Researcher: The target is a KipI family sensor histidine kinase inhibitor from Cocleimonas, possibly a single domain of it. The site is a mostly helical, acid-rich surface, and the binder is a nanobody.

Target: MKVVSVSENTVVVLFEQKISQQVAAQVLKLKQLIDAELADYVIDIVPSYASIHLSFNLRKINHQGFVDKLETITDIVLNAAEDDTHDGQQKLIEIPVYYGEEVGLDLHEMTESTGLSIEQIIQMHHQKTYRVFALGFSPGFAFLGSVDQPIAVPRKETPRLSVPKGSLGIAGEQTAIYPFDSPGGWNIIGRTPMNLVDYNQHPPCEFEVGDSIKFNPISKQAYLDLGGEF

Starting binder: QVQLVESGGGLVQAGGSLRLSCAASGSISSFKRMGWYRQAPGKQRDFLAVINKNGFAVYADSVKGRFTISRDNAKNTAYLQMNSLKVEDTAVYYCAASLKSLSPFQYWGQGTQVTVSS

The two are predicted to dock like this:
Amino acid sequence: MKVVSVSENTVVVLFEQKISQQVAAQVLKLKQLIDAELADYVIDIVPSYASIHLSFNLRKINHQGFVDKLETITDIVLNAAEDDTHDGQQKLIEIPVYYGEEVGLDLHEMTESTGLSIEQIIQMHHQKTYRVFALGFSPGFAFLGSVDQPIAVPRKETPRLSVPKGSLGIAGEQTAIYPFDSPGGWNIIGRTPMNLVDYNQHPPCEFEVGDSIKFNPISKQAYLDLGGEF
Amino acid sequence: QVQLVESGGGLVQAGGSLRLSCAASGSISSFKRMGWYRQAPGKQRDFLAVINKNGFAVYADSVKGRFTISRDNAKNTAYLQMNSLKVEDTAVYYCAASLKSLSPFQYWGQGTQVTVSS
Repeated sequence: MKVVSVSENTVVVLFEQKISQQVAAQVLKLKQLIDAELADYVIDIVPSYASIHLSFNLRKINHQGFVDKLETITDIVLNAAEDDTHDGQQKLIEIPVYYGEEVGLDLHEMTESTGLSIEQIIQMHHQKTYRVFALGFSPGFAFLGSVDQPIAVPRKETPRLSVPKGSLGIAGEQTAIYPFDSPGGWNIIGRTPMNLVDYNQHPPCEFEVGDSIKFNPISKQAYLDLGGEF
Repeated sequence: QVQLVESGGGLVQAGGSLRLSCAASGSISSFKRMGWYRQAPGKQRDFLAVINKNGFAVYADSVKGRFTISRDNAKNTAYLQMNSLKVEDTAVYYCAASLKSLSPFQYWGQGTQVTVSS
């Protein structure tokens, strides 16, 4: 674990740069401790799968003073007992997904790169429960892991100019849903009719680092009945 | 060859108070951080508190409000003031210290027994 100074009011905590339950637990625990102990100083906390990006109020604390407190808090994370095999009571979010080729734009190409059938790709993806490792800068974008190796295909060399809202993608050991129409290079395998962001709520997105996500495959008719589009 | 030596343990009635001390032996720079842990028989070692060179301290929820960690930088000594002691506070109490941040504690004491009777 490292603490890296980015600017006068910004630091990054770098964990071991891999997708693992141990690293995810460390990120979650450190975020919880920062929220409990440093809230008066912190402007913003942006966790990723193996890092935490922090900005803080220079009117309340200087750079070295913040780093000294932050390093003291990390001692709890680094010196914790290593027998924690479960993350306790994190919420489980179930997301309906249609995995039809009309919306799973890369399913056919993935059969060629993996040697698996479309049905095998879909089964391997949805049978597993995923964990939120990080939230993106865009509301509702959550980085999930870990995708099983047989379907863990790399991101596309040439990204799509437009990935439809609700599209479910794979990029290496990560999976995610696009909360809005946007450009993107993830391999698209399905689409959810679920709205991930509601600006009428606080917070506007349900996802938090450490949450468990399970994808529930739905039929074409169920997708359309829930308001899904092609 | 730095050793940490805890003192101030003993028998106390529930609701009572104790103050533990942890002194470093040998010629060493002031520690960046010092901490207290405890271990009850048959249980894992529990974090209690840690304090940095500037006096910023963090506590486990189980002892927050009852225990206070402090330090004397000139003496390389840490203290743990334990108030409102409960029977479940009965344990061996360990001091820890390090010259480094973002790493495991480099030095550990042998521990001191605290026994809280009803």

Modeller: All structures and binding effects here are computed, not measured. Numbering is sequential along each chain, with no antibody scheme. Each design is compared with its parent, the best so far.

Researcher: Binder Phe56 in CDR2 rests on target Lys69, Thr72 and Ile73, while binder Lys53 and Lys100 make no stable contact. Do K53S, F56W and K100E make it stickier?

Modeller: Yes, it is predicted to be stickier, and becomes the parent. Trp56 keeps those contacts and adds target Glu37 and Leu38. Its larger ring plausibly covers more surface, though removing two lysines may also contribute.

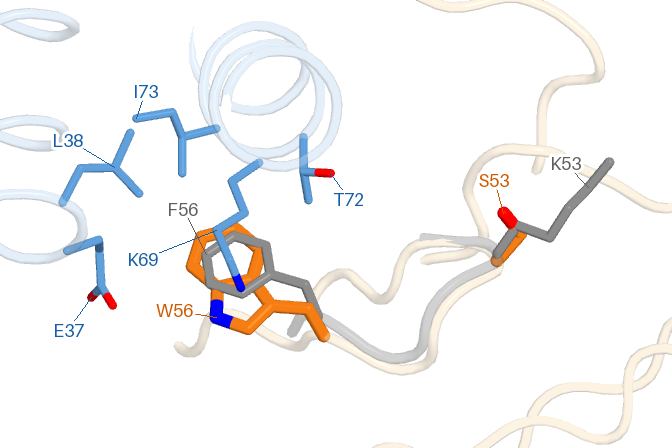
F56W and K53S with target Glu37, Leu38, Lys69, Thr72 and Ile73; old side chains are gray, new ones orange and target residues blue. Each close-up shows one of several predicted models, with close polar atoms joined by dashes; the description keeps to bonds found in a majority of the models.

Researcher: Binder Asn54 in CDR2 hydrogen-bonds to target Asp68, and binder Ser103 in CDR3 grazes target Asp75, Leu78 and Asn79. N54S with S103R: keep or toss?

Modeller: Keep; predicted binding improves, so both carry forward. Ser54 loses the hydrogen bond and Arg103 still only grazes, so contacts don't explain the gain. Added positive charge may suit this acidic surface.

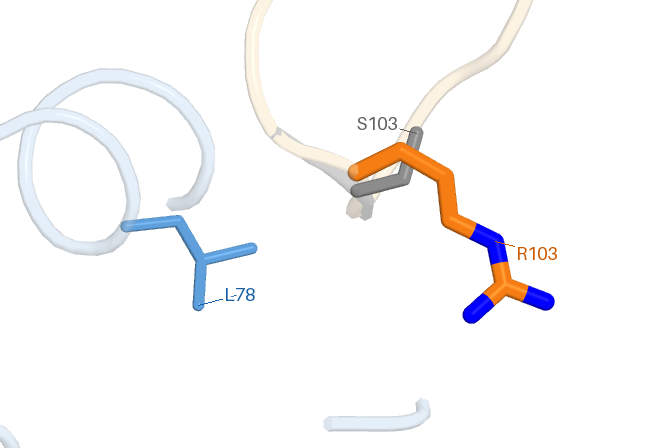
S103R beside target Leu78.

Researcher: Binder Tyr59 brushes target Glu37. In CDR3, Ser101 hydrogen-bonds to target Glu71, and Leu102 lies against target Lys2, Val3, Glu71 and Thr74. Claim: a Y59E, S101G, L102F design binds about as well as the parent. True or false?

Modeller: False; it is predicted to bind worse. Phe102 reaches additional target residues, Met1, Val67 and Leu70, but Gly101 loses the hydrogen bond and Glu59 has no lasting contact. The lost bond or a floppier loop may outweigh the extra packing.

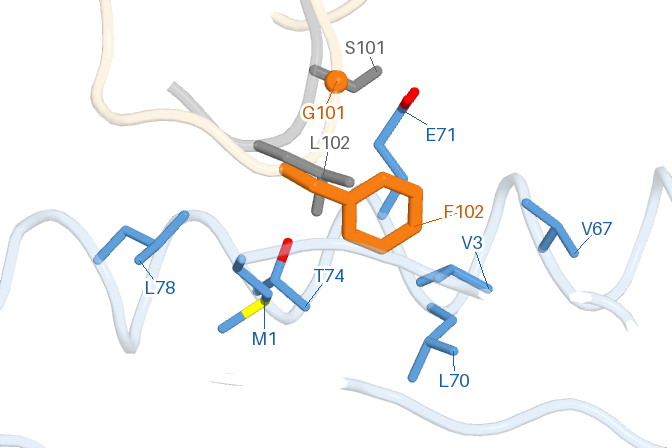
L102F and S101G with target Met1, Val3, Val67, Leu70 and Glu71.

Researcher: Binder Trp56 covers the patch around target Leu38 and Ile73, while binder Arg103 skims the edge. How would W56D with R103L change the interaction?

Modeller: It would weaken it greatly in the predictions, which yield no reliable pose. Aspartate probably sacrifices the ring's packing while bringing negative charge near target Glu37, though losing the arginine may matter too.

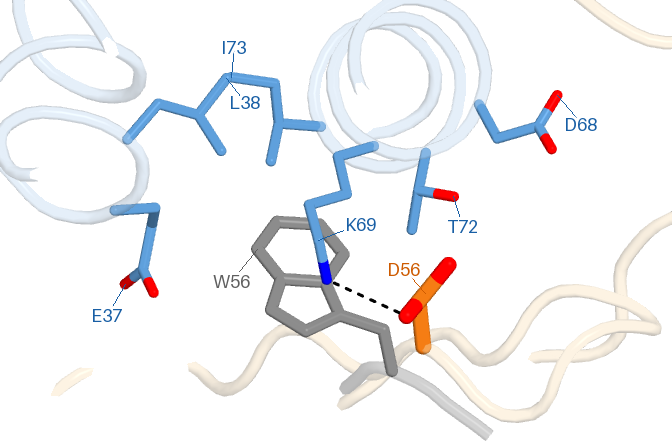
W56D with target Glu37, Leu38, Lys69 and Ile73.

Researcher: Binder Val58 in CDR2 touches target Glu37, Ile73 and Ile76, and binder Trp56 and Leu102 cover their respective patches. Would I regret ordering W56Y, V58I and L102K together?

Modeller: Probably; predicted binding gets far worse, and no dependable complex emerges. Burying a charged lysine where leucine meets target Val3 could be costly, but no single substitution is isolated.

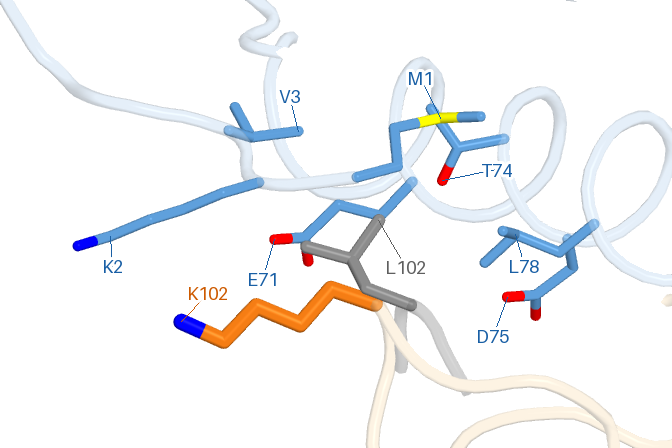
L102K with target Met1, Lys2, Val3, Glu71 and Thr74.

Researcher: Binder Arg33 in CDR1 forms salt bridges with target Glu71 and Asp75 and a hydrogen bond with Thr72. Categorise R33S: affinity-enhancing, affinity-reducing or affinity-neutral.

Modeller: Affinity-enhancing, as modelled, so this is the new parent. Ser33 hydrogen-bonds to target Asp75, and binder Asn52 takes over bonding to target Thr72. Binder Tyr37 and Leu102 gain contact with target Asn79 and Met1, respectively. A small side chain may let its neighbours settle closer, repaying the lost salt bridges.

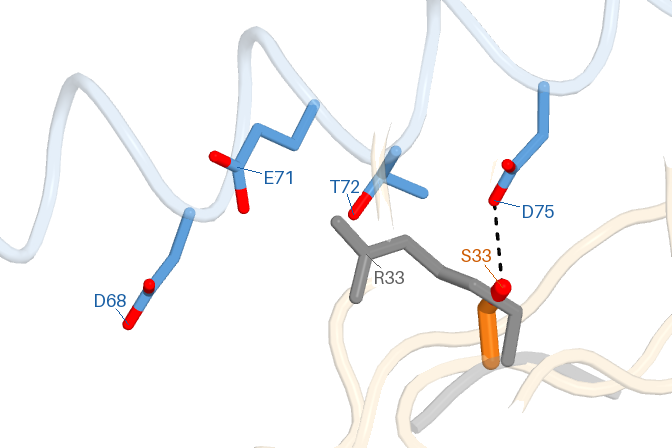
R33S with target Asp68, Glu71, Thr72 and Asp75.

Researcher: Binder Val58 now touches target Glu37 and Ile76, binder Leu102 fills its pocket, and Phe105 in CDR3 leans on target Asp75 and Asn79. Do V58I, L102I and F105L make it stickier?

Modeller: No, far less sticky by prediction. Ile58 adds target Ile73, but Ile102 loses target Thr74 and Leu105 loses target Asp75. All remain hydrophobic, which suggests that shape matters here.

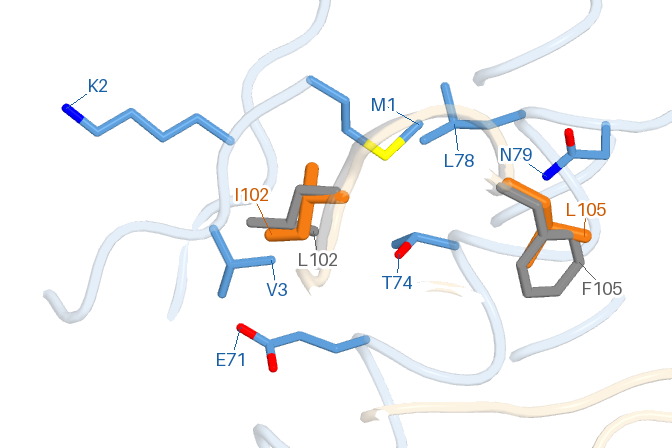
L102I and F105L with target Val3, Glu71, Thr74 and Asn79.

Researcher: Binder Ser33 bonds to target Asp75, and Val50 in CDR2 sits against target Thr72 and Ile76. S33K with V50N: keep or toss?

Modeller: Toss; computed binding worsens sharply. Lys33 makes a salt bridge with target Asp75, but Asn50 hardly reaches the target, and binder Asn52 and Trp56 lose some packing. Renewed bulk at 33 and lost hydrophobic contact at 50 could both hurt.

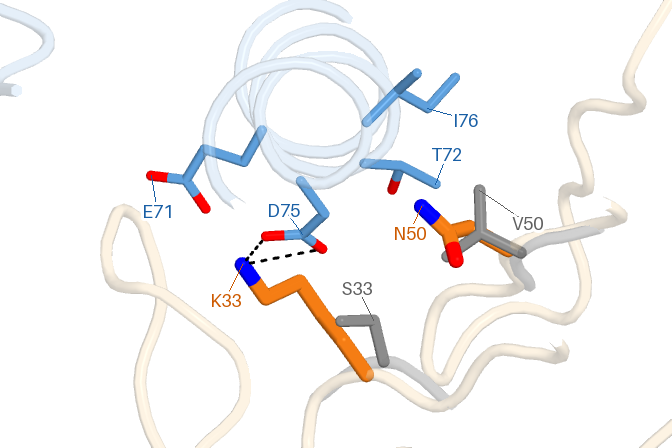
V50N and S33K with target Glu71, Thr72, Asp75 and Ile76.

Researcher: Binder Pro104 in CDR3 only brushes target Leu78 and Asn79. Claim: P104L and the parent bind about equally. True or false?

Modeller: False; the variant is expected to bind worse. Leu104 packs against both, but binder Tyr37, Leu102 and Phe105 each give up contact. Proline may hold the loop in a shape that serves those residues.

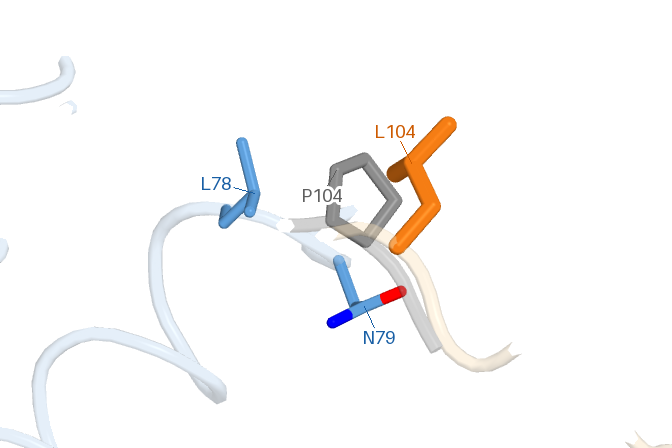
P104L with target Leu78 and Asn79.

Researcher: Binder Arg103 grazes target Asp75 and Leu78, and binder Phe105 supplements its packing with a backbone hydrogen bond to target Asn79. How would R103H with F105P change the interaction?

Modeller: It is predicted to weaken it greatly. His103 stays peripheral, while Pro105 still touches target Asn79 but loses that bond and the Asp75 contact. Proline lacks both a backbone NH and an aromatic ring, a plausible cause alongside the reduced charge at 103.

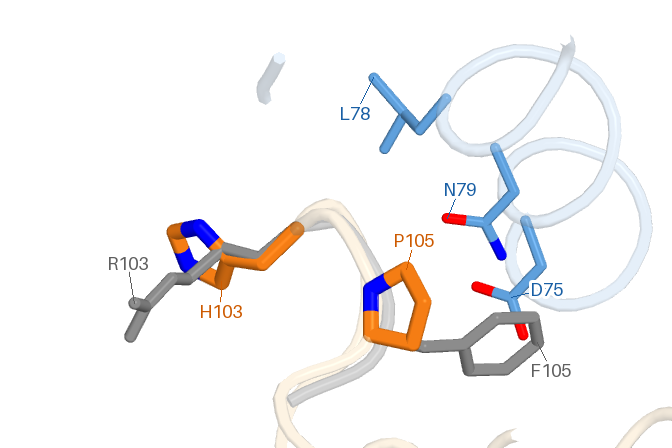
F105P and R103H with target Asp75, Leu78 and Asn79.

Researcher: Binder Trp56 reaches across to target Glu37 and Leu38, and binder Pro104 sits lightly by target Leu78 and Asn79. Would I regret ordering W56F with P104L?

Modeller: Probably; modelled binding gets worse. Phe56 no longer reaches target Glu37 or Leu38, and the contact changes from P104L recur. Since P104L alone is also unfavourable, the smaller ring's share is unclear.

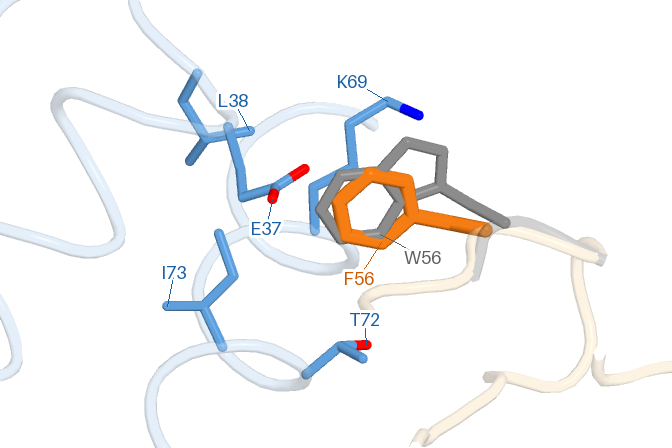
W56F with target Glu37, Leu38, Lys69, Thr72 and Ile73.

Researcher: Binder Ser101 bonds to target Glu71, and binder Pro104 skims target Leu78 and Asn79. How would you categorise S101D with P104T for affinity?

Modeller: Strongly affinity-reducing in the predictions, with no trustworthy pose. Aspartate may repel target Glu71, and removing proline may loosen the loop.

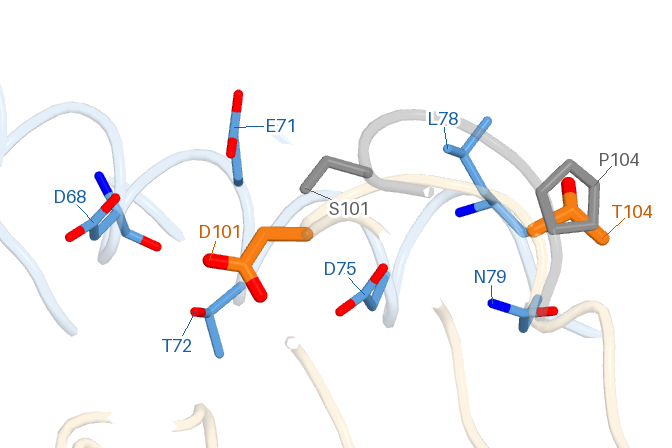
P104T and S101D, laid onto the parent's pose, with target Glu71, Asp75, Leu78 and Asn79.

Researcher: Binder Trp56 packs around target Leu38 and Ile73, with binder Arg103 just touching target Asp75 and Leu78. Do W56E and R103L make it stickier?

Modeller: No, it is computed to be far less sticky. The binder adopts a different pose, with Leu103 against target Phe141 and Phe143, and Glu56 grazing target Leu161. As with W56D and R103L, this pairing probably undermines the original interface.

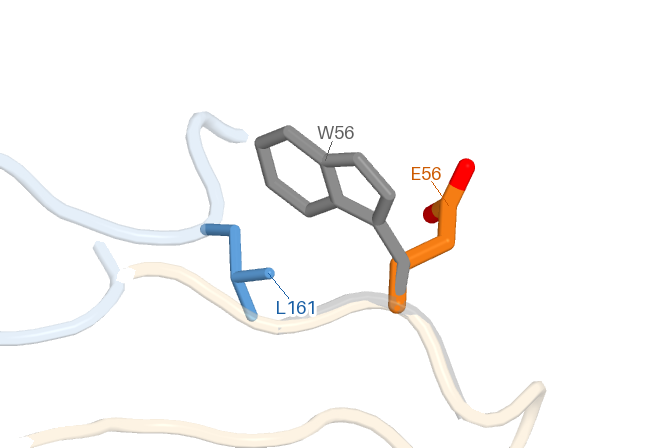
W56E near target Leu161, with the parent laid onto the variant's pose.

Researcher: Binder Asn52 in CDR2 touches and hydrogen-bonds to target Thr72. N52Q: keep or toss?

Modeller: Toss; predicted binding worsens. Gln52 retains target Thr72, adds Lys69 and bonds to the Asp68 backbone. However, binder Ser33 and Ser101 lose their hydrogen bonds, and Tyr37 its packing. The longer side chain may nudge the interface out of register.

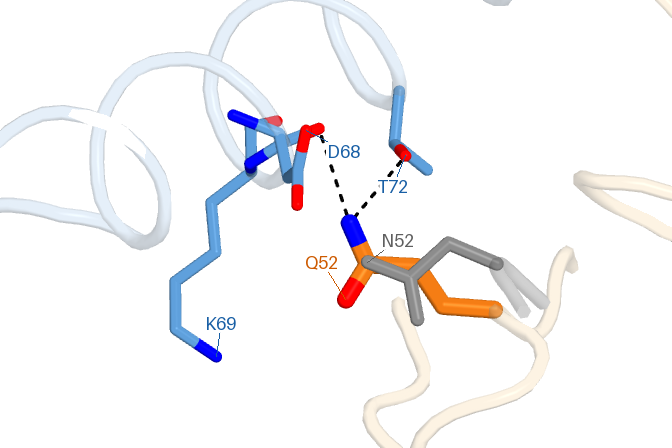
N52Q with target Asp68, Lys69 and Thr72.

Researcher: Binder Leu102 nestles among target Met1, Lys2, Val3, Glu71 and Thr74, and binder Phe105 against target Asp75 and Asn79. Claim: L102N with F105L binds about as well as the parent. True or false?

Modeller: False; modelled binding is far worse. Asn102 trades its packing for hydrogen bonds to target Glu71, Thr74 and Asp75, and Leu105 holds only target Asn79. Polar bonds compete with water, so they may not repay the lost hydrophobic contact.

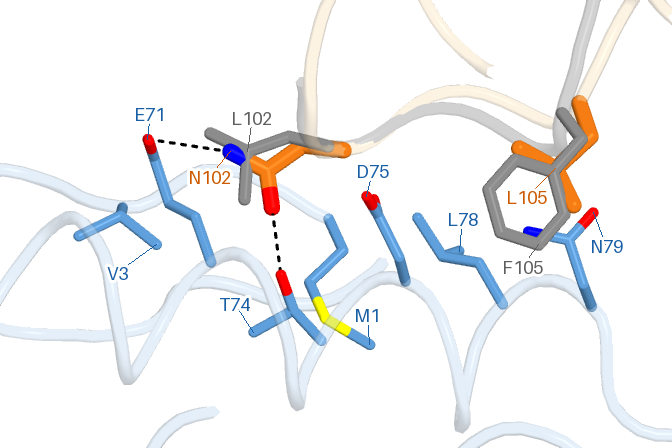
L102N and F105L with target Val3, Glu71, Thr74, Asp75 and Asn79.

Researcher: Which design is best overall?

Modeller: The one carrying R33S, K53S, N54S, F56W, K100E and S103R. It is predicted to bind far better than the start, with a confidently modelled interface.

Final binder: QVQLVESGGGLVQAGGSLRLSCAASGSISSFKSMGWYRQAPGKQRDFLAVINSSGWAVYADSVKGRFTISRDNAKNTAYLQMNSLKVEDTAVYYCAASLESLRPFQYWGQGTQVTVSS

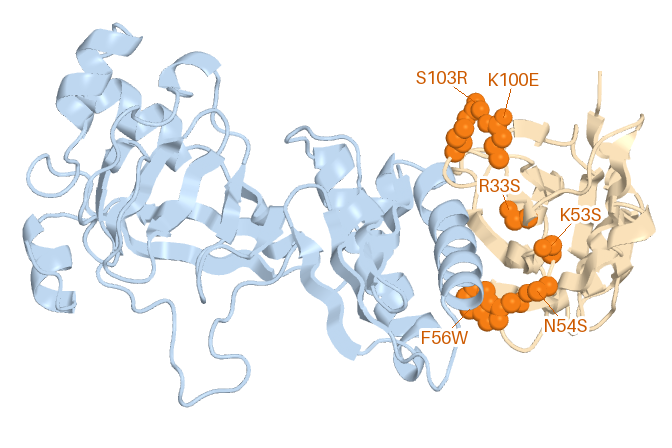
The final complex, with the target pale blue, the binder pale orange and substituted side chains as orange spheres.

Researcher: What does this target want from a binder?

Modeller: The predictions favor closely fitted hydrophobic side chains: binder Trp56 over target Leu38 and Ile73, Val50 and Val58 against target Ile76, Leu102 by the target's N-terminus, and Phe105 on target Asp75 and Asn79. That evidence comes from combined substitutions, so individual shares are uncertain. Between these anchors, they favor short polar residues: binder Ser33, Asn52 and Ser101, bonding to target Asp75, Thr72 and Glu71. Binder Pro104 seems to support the loop.

They argue against long side chains at binder positions 33 and 52 and, less directly, against acids at 56 or 101, polar residues at 50 or 102, and reshaping 102 or 105. An extra contact or salt bridge appears worth little if it unseats its neighbours.